# Mutating a minibinder against a Myxococcus DUF4031 protein

A lone tryptophan lay among the arginines of the binding site on the target, a DUF4031 domain-containing protein from Myxococcus. The site was mostly helical, and its charged side chains were interspersed with alanine, valine and isoleucine. The binder was a small helical protein of 88 residues.

Target sequence: MTVYVDALVNYGLRGKSAQVRRVFARGSCHLFTDSLDLTELHAVAARIGMRRAWFQTDGDLPHYDLNDVRRAAAVAAGAVEVDKRKTVECIRLHRAAKRRAP

Starting binder: MSEELKKYFEILNSMTKEKRNLFLIAGGIAIGAEEYKGYDEEDDDEENSEAGKAFKAHVAEARKFLSDDNLELLFKTYKEQVEYKRKQ

Backbone model:
Amino acid sequence: MTVYVDALVNYGLRGKSAQVRRVFARGSCHLFTDSLDLTELHAVAARIGMRRAWFQTDGDLPHYDLNDVRRAAAVAAGAVEVDKRKTVECIRLHRAAKRRAP
Amino acid sequence: MSEELKKYFEILNSMTKEKRNLFLIAGGIAIGAEEYKGYDEEDDDEENSEAGKAFKAHVAEARKFLSDDNLELLFKTYKEQVEYKRKQ
């Protein structure tokens, strides 16, 4: 099981709360996995100080949104840096698993 | 380069990758804790939060190979380096 981080991207902060704008002023990335078992994803997130309440499943990608400093912490904790191709592969994997669920 | 910054790199370069990573996780938590204050509107006990527990665990481990003075220097300087990089 491997946990990944993709590139920091500035998605624009118009309309976002002051807290969101402060946290993600330098961009955000995804912390995610290519496993349907999310145990390690949650373990890495907790190790770098992310709260479980911040876990997201939108876009068919179970993930945490990280800023620049938390991304660096995730890499130090063993997350593998990947490009968007891996992110798309993981979206497809999780989307396919969702379709098979009764 | 300042004398503090030179000492910062001397300490980091003297450590194994594993030890540097342990410090970098702790440093990232400390900086992030300030930034994430008030993020989700829940009032949390910062000491017993996920971040607080993770930070204490990493610091306890780091103290096995870093003096308190060196650890303090590393945290201060790492925060300054993050702020510098953000201005690039």
């Amino acid at each position: 099981m491997t946990v990944y981080v993709d590139a920091l991207v500035n998605y624009g902060l118009r309309g976002k709360s002051a807290q969101v704008r402060r946290v993600f002023a330098r961009g955000s990335c995804h912390l995610f996995t290519d496993s349907l078992d999310l145990t390690e994803l949650h373990a890495v997130a907790a190790r770098i100080g992310m709260r479980r309440a911040w876990f997201q499943t939108d876009g068919d990608l179970p993930h945490y949104d990280l800023n620049d400093v938390r991304r660096a912490a995730a890499v130090a904790a063993g997350a593998v840096e990947v490009d968007k191709r891996k992110t798309v592969e993981c979206i497809r994997l999780h989307r396919a698993a969702k379709r098979r669920a009764p | 380069m300042s004398e503090e910054l030179k000492k910062y790199f001397e300490i980091l370069n003297s450590m194994t990758k594993e030890k540097r990573n342990l410090f970098l996780i702790a440093g990232g938590i400390a900086i992030g804790a300030e930034e994430y204050k008030g993020y989700d509107e829940e009032d949390d006990d910062e000491e017993n939060s996920e971040a607080g527990k993770a930070f204490k665990a990493h610091v306890a481990e780091a103290r096995k190979f870093l003096s308190d003075d060196n650890l303090e220097l590393l945290f201060k300087t790492y925060k300054e380096q993050v702020e510098y990089k953000r201005k690039q």

In the starting complex, the binder's second helix laid Ile25 and Ile29 against target Ile48, and Tyr36 against target Trp54. The following loop reached target Arg51, while the fourth helix met target Arg26, Asp68 and Val69.

All structures and binding outcomes were computed by modelling the interface of each variant, and none was measured. Each round made one mutation in the reference, meaning the best design up to that point.

## Round 1: arginine 86 to isoleucine

Binder Arg86, in the fourth helix, formed a salt bridge with target Asp68. It also lay against target Arg26, despite their like charges, and shared a backbone hydrogen bond with it. Isoleucine here came out far behind in the prediction, and the starting design remained the reference. The variant could not be placed reliably on the target, perhaps because a short hydrocarbon side chain offered nothing to the aspartate.

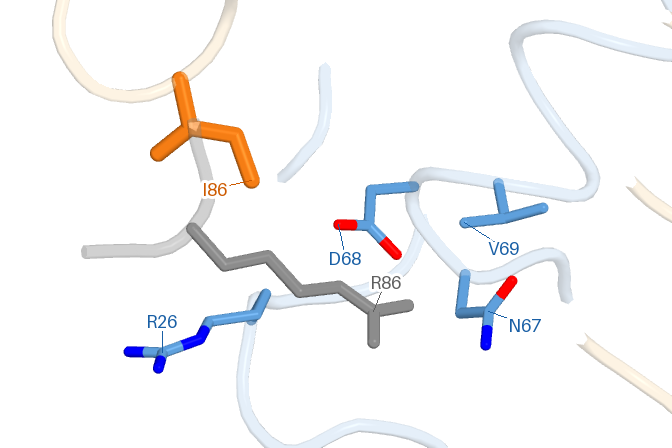
Arginine 86 to isoleucine, overlaid on the reference pose near target Arg26, Asn67, Asp68 and Val69, with the old side chain gray, the new one orange and target residues blue. Throughout, dashed lines are the polar contacts of just the one model drawn; the text goes by what most predictions agree on, which may be fewer bonds.

## Round 2: glutamate 35 to lysine

Glu35, in the binder's second helix, hydrogen-bonded to target Asn67 and made a backbone hydrogen bond with target Arg22. Reversing its charge was predicted to weaken binding greatly, and the mutation was discarded. Lys35 had only a backbone hydrogen bond to target Gln19, and binder Lys37 and Tyr39 lost contacts nearby. A positive side chain probably sat poorly on this arginine-rich surface.

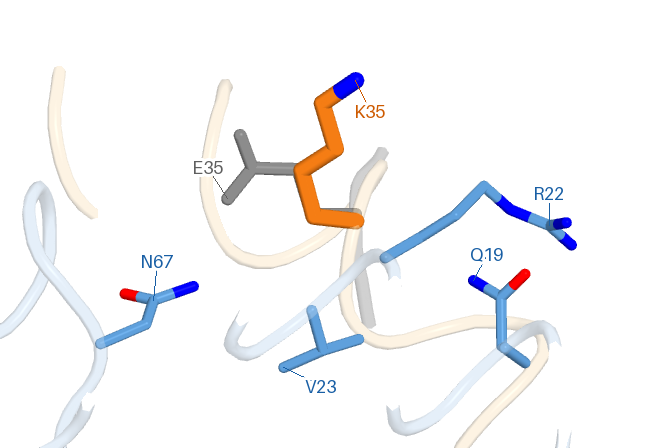
Glutamate 35 to lysine, with target Gln19, Arg22, Val23 and Asn67.

## Round 3: isoleucine 31 to valine

Ile31, also in the binder's second helix, rested on target Val69. Shortening it to valine left predicted binding about the same, so isoleucine stayed. Val31 still reached Val69, which suggested that either branched hydrophobic residue could serve, although binder Arg86 lost its backbone hydrogen bond to target Arg26.

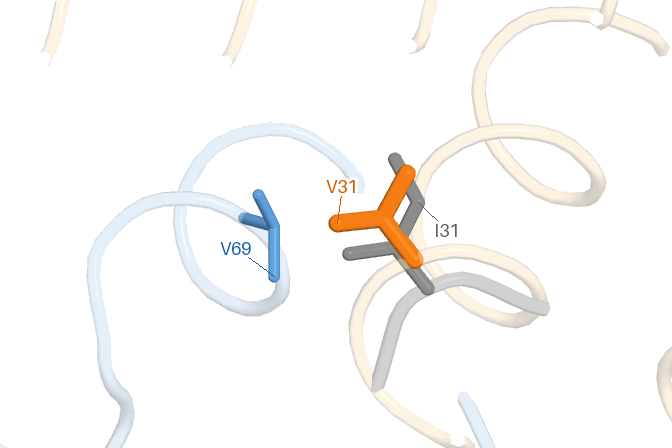
Isoleucine 31 to valine, beside target Val69.

## Round 4: arginine 86 to tyrosine

Tyrosine next replaced the binder arginine that joined target Asp68 and Arg26. The variant fell well behind in the prediction and was set aside. Tyr86 touched target Leu8, Asp68 and Arg71 and hydrogen-bonded to Arg71, while binder Glu35 paired with target Arg26. These new contacts apparently could not make up for the original ones, including the salt bridge to Asp68.

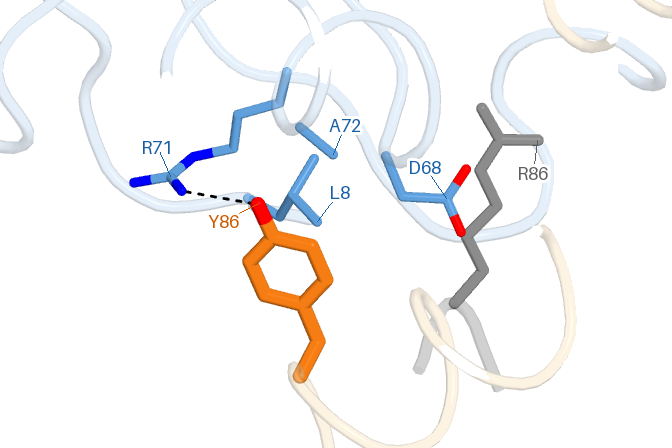
Arginine 86 to tyrosine, with the earlier binder overlaid on the new pose near target Leu8, Asp68, Arg71 and Ala72.

## Round 5: glutamate 42 to aspartate

Binder Glu42, in the loop after the second helix, lay against target Arg51 and formed a salt bridge with it. Aspartate came out roughly level in the prediction, and the reference stood. The shorter acid kept both interactions, so side-chain length seemed to matter little to this pairing.

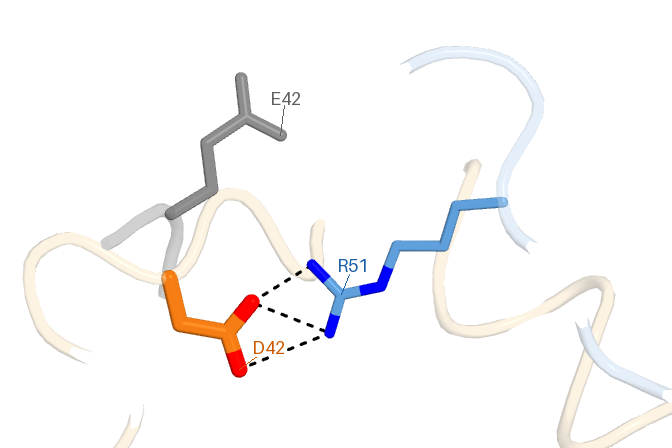
Glutamate 42 to aspartate, beside target Arg51.

## Round 6: glycine 28 to tryptophan

Gly28, in the binder's second helix, only grazed target Val69 and Arg70. Tryptophan was predicted to weaken binding severely and was not kept. Its ring touched target Val69, Ala72 and Ala73, but binder Val82 lost its contact with Val69. The bulk may have disturbed a close fit that glycine allowed.

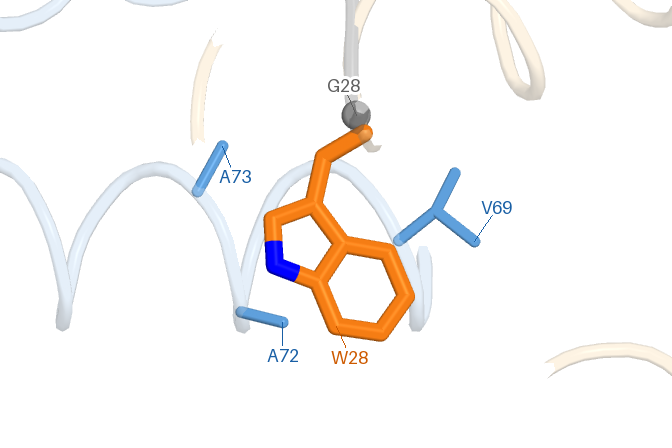
Glycine 28 to tryptophan, with target Val69, Ala72 and Ala73.

## Round 7: glutamate 42 to tyrosine

The binder's loop glutamate, still paired with target Arg51, was exchanged for tyrosine. This variant came out ahead in the prediction and became the reference. Tyr42 gave up the salt bridge and settled against target Ala53. Since aspartate had kept the bridge without benefit, covering nonpolar surface was plausibly worth more here than pairing charges.

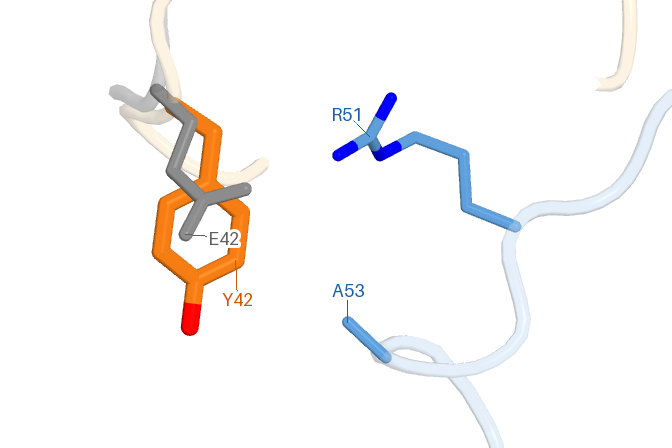
Glutamate 42 to tyrosine, with target Arg51 and Ala53.

## Round 8: arginine 86 to glutamate

In the Tyr42 reference, binder Arg86 still contacted target Arg26 and Asp68. Glutamate in its place was predicted to weaken binding drastically, and arginine was retained. No trustworthy arrangement of the complex emerged. An acid might have complemented Arg26, but it removed the partner of Asp68 and may have repelled that residue.

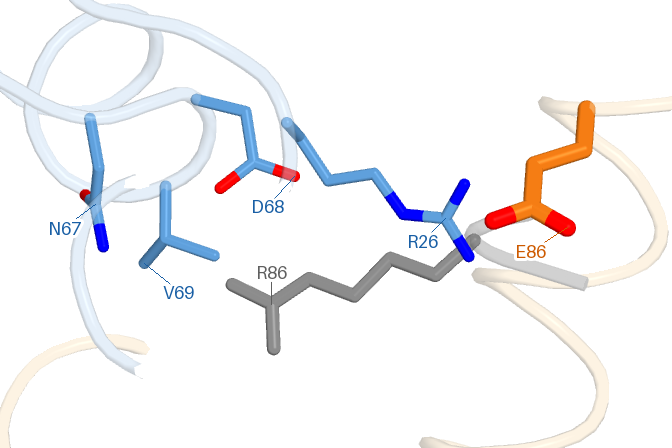
Arginine 86 to glutamate, overlaid on the reference pose near target Arg26, Asn67, Asp68 and Val69.

## Round 9: arginine 86 to alanine

Alanine cut away most of the binder side chain that reached target Asp68 and Arg26. It finished far behind in the prediction and was dropped. Ala86 made no lasting contact with the target, and binder Ile25 and Val82 slipped from target Arg47 and Val69, respectively. New salt bridges from binder Glu35 and Glu46 did not compensate, suggesting that Arg86 helped set the binder's overall position.

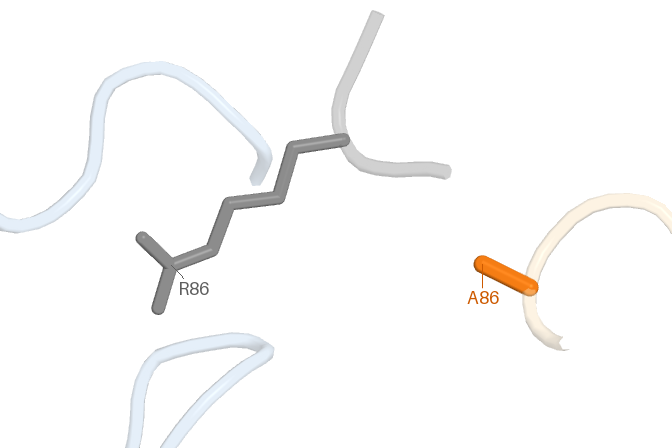
Arginine 86 to alanine, with the earlier binder overlaid on the new pose and no target residue near enough to draw.

## Round 10: arginine 86 to glutamine

Glutamine put a neutral polar group where binder Arg86 had paired with target Asp68 and leaned on Arg26. The predicted loss of binding was large, and the reference was unchanged. The variant's position on the target was left uncertain. Hydrogen-bonding capacity alone seemed insufficient without arginine's charge and reach.

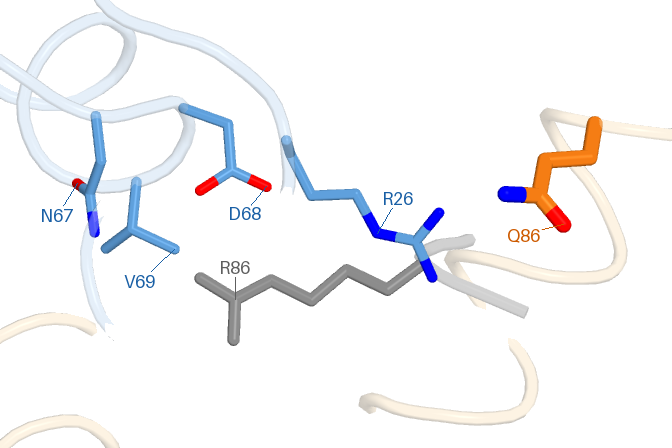
Arginine 86 to glutamine, overlaid on the reference pose near target Arg26, Asn67, Asp68 and Val69.

## Round 11: glycine 28 to phenylalanine

Binder Gly28, which scarcely met target Val69 and Arg70, was changed to phenylalanine. The variant trailed by a wide margin in the prediction and was abandoned. Like tryptophan, the ring touched target Val69, Ala72 and Ala73, and binder Val82 lost its hold on Val69. Binder Ile25 and His58 also lost contacts with target Arg47, consistent with a large ring wedging the helices apart.

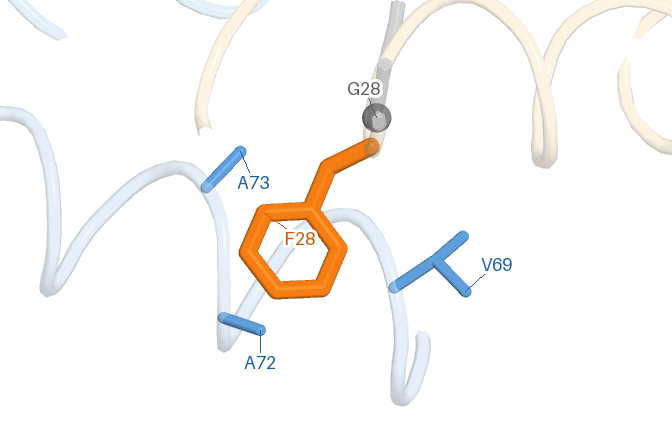
Glycine 28 to phenylalanine, with target Val69, Ala72 and Ala73.

## Round 12: aspartate 44 to glutamate

Binder Asp44, in the loop, formed a salt bridge with target Arg51 in this reference. Lengthening it made little difference to predicted binding, and aspartate was kept. Glu44 had no stable partner on the target, implying that this bridge had contributed little.

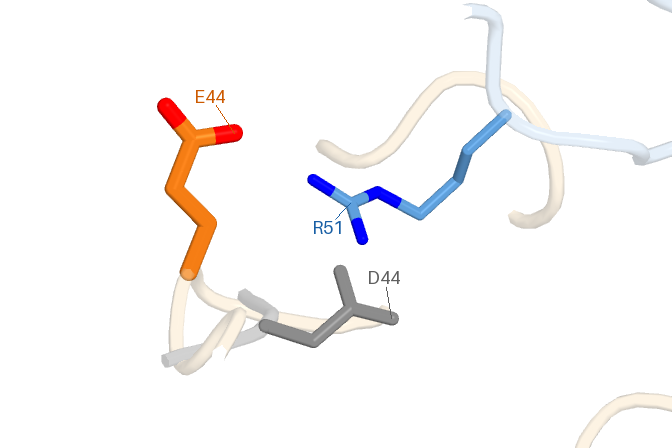
Aspartate 44 to glutamate, near target Arg51.

## Round 13: valine 82 to leucine

Val82, in the binder's fourth helix, sat against target Val69. Leucine was predicted to weaken binding and was not carried forward. It still touched Val69, and binder Tyr36 gained a contact with target Asn67, so the contacts did not explain the decline.

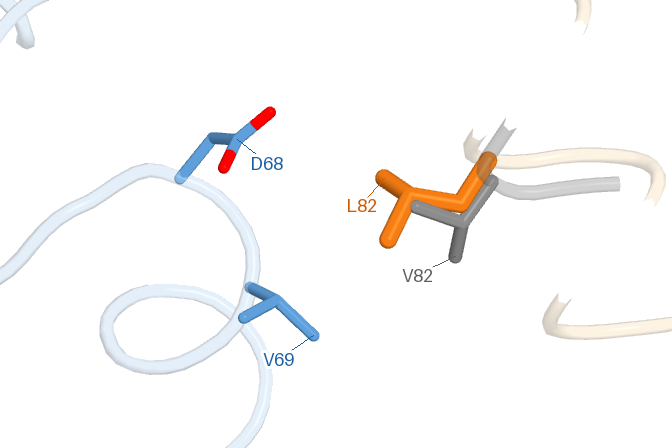
Valine 82 to leucine, with target Asp68 and Val69.

## Round 14: tyrosine 78 to glutamate

Binder Tyr78, in the same helix, only brushed target Ala72. With glutamate there, the design came out far behind in the prediction, so tyrosine remained. The complex could not be modelled with confidence. So light a contact hardly explained the loss, though the ring may have supported the binder's own fold.

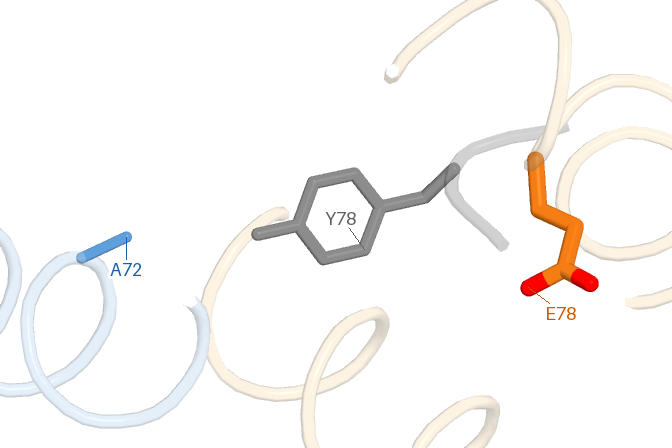
Tyrosine 78 to glutamate, overlaid on the reference pose near target Ala72.

## Round 15: alanine 33 to glutamate

Ala33, in the binder's second helix, made only glancing contact with target Arg70. Glutamate was predicted to strengthen binding, and this design, carrying both Glu33 and Tyr42, became the reference. Glu33 formed salt bridges with target Arg51 and Arg70. That charge pairing probably outweighed nearby losses, as binder Tyr36 traded target Arg70 for Gln19 and binder Tyr39 left target Val20 and Phe24.

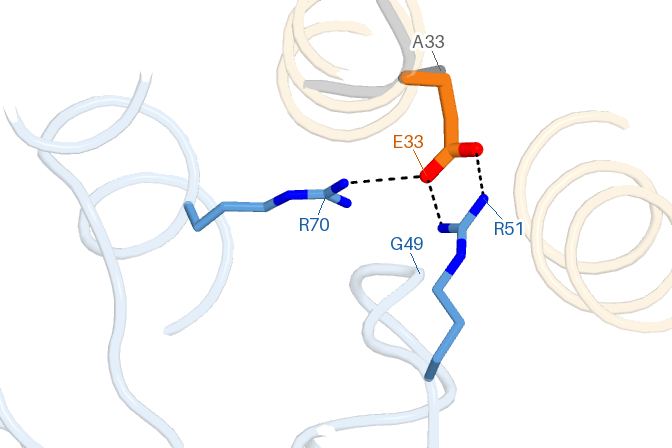
Alanine 33 to glutamate, with target Gly49, Arg51 and Arg70.

## Round 16: alanine 51 to serine

Binder Ala51, in the third helix, rested on target Gly49. Serine produced no clear change in predicted binding and was not adopted. It kept that contact and added hydrogen bonds to the Gly49 backbone and to target Arg51. These may merely have replaced bonds that the same groups made with water.

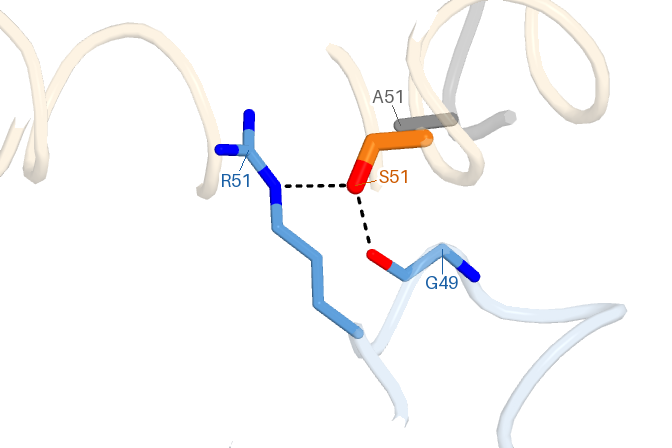
Alanine 51 to serine, with target Gly49 and Arg51.

## Round 17: aspartate 44 to glutamate

This mutation was repeated in the Glu33 reference, where binder Asp44 no longer had a consistent target contact. The two designs were about even in the prediction, and the reference held. Glu44 also found no steady partner, as would be expected of a position peripheral to the interface.

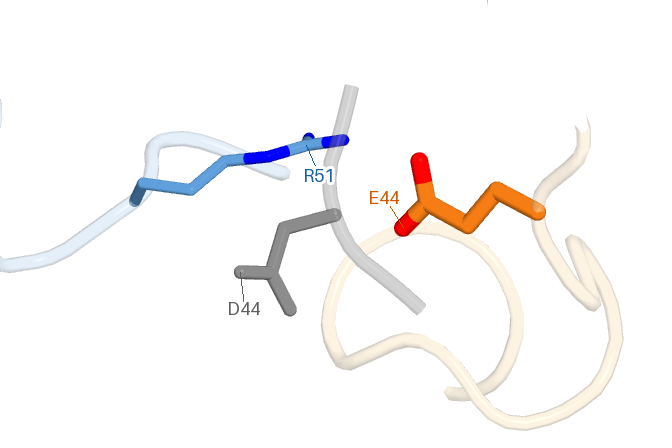
Aspartate 44 to glutamate, with the earlier binder overlaid on the new pose near target Arg51.

## Round 18: glutamine 81 to leucine

Gln81, in the binder's fourth helix, made no persistent contact with the target. Leucine was predicted to weaken binding sharply, and glutamine stayed. The variant had no dependable placement on the target. Interface contacts offered no explanation, leaving an effect on the binder's own structure as one possibility.

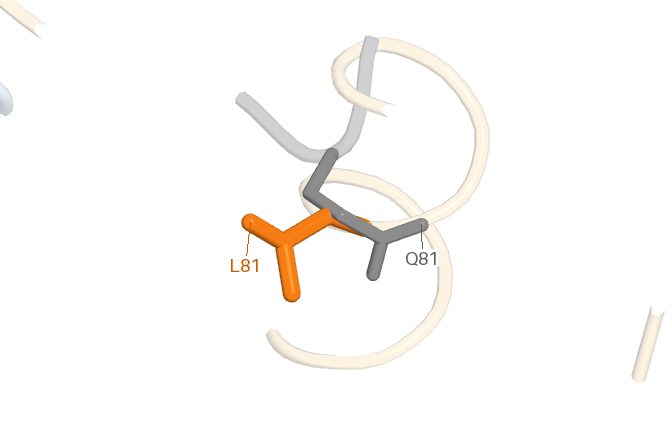
Glutamine 81 to leucine, overlaid on the reference pose with no target residue near enough to draw.

## Round 19: glutamate 33 to proline

Binder Glu33, which linked target Arg51 and Arg70, was replaced with proline. The variant ended far behind in the prediction and was rejected. Pro33 only skimmed Arg70, and binder Glu35 came close to the like-charged target Asp68. Losing the salt bridges was a likely cause, and proline, which lacks a backbone amide hydrogen, may also have distorted the helix.

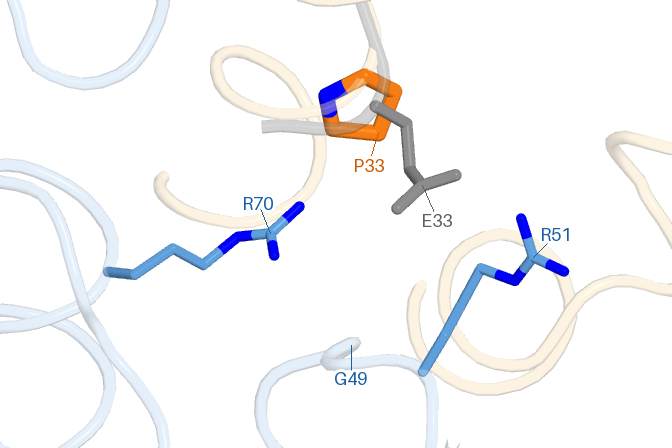
Glutamate 33 to proline, with target Gly49, Arg51 and Arg70.

## The final design

The best design was the reference from round 15, which combined glutamate 42 to tyrosine with alanine 33 to glutamate. It came out ahead of the starting binder in the prediction, with a confidently modelled interface. In this complex, binder Tyr42 lay against target Trp54, and binder Tyr78 against target Val69.

Final binder: MSEELKKYFEILNSMTKEKRNLFLIAGGIAIGEEEYKGYDEYDDDEENSEAGKAFKAHVAEARKFLSDDNLELLFKTYKEQVEYKRKQ

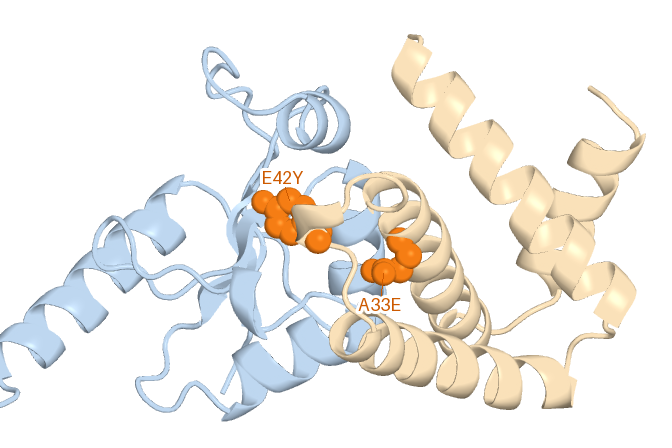
The whole final complex, with the target pale blue, the binder pale orange and the side chains that differ from the start as orange spheres.

## What the target wanted from a binder

The predictions favored charges matched to particular partners. At binder position 86, arginine paired with target Asp68 and lay along Arg26, and all five replacements did far worse. Glutamate was preferred at position 33, between target Arg51 and Arg70, and at position 35, near target Arg22 and Asn67.

They also favored nonpolar contact of modest size along the second helix. Binder Ile25 and Ile29, which were never varied, covered target Ile48, with Ile25 extending to Ala76 and Ala77. Either isoleucine or valine suited position 31 against target Val69, and valine was preferred to leucine at position 82. Near target Ala53 and Trp54, tyrosine did better at position 42 than the original acid, while binder Tyr36 also touched Trp54.

The predictions argued against large rings in place of binder Gly28, proline at 33, lysine at 35, glutamate at 78 and leucine at 81, even though the last two positions had little or no target contact when tested. Extra hydrogen bonds from position 51 and a longer acid at position 44 brought no predicted advantage.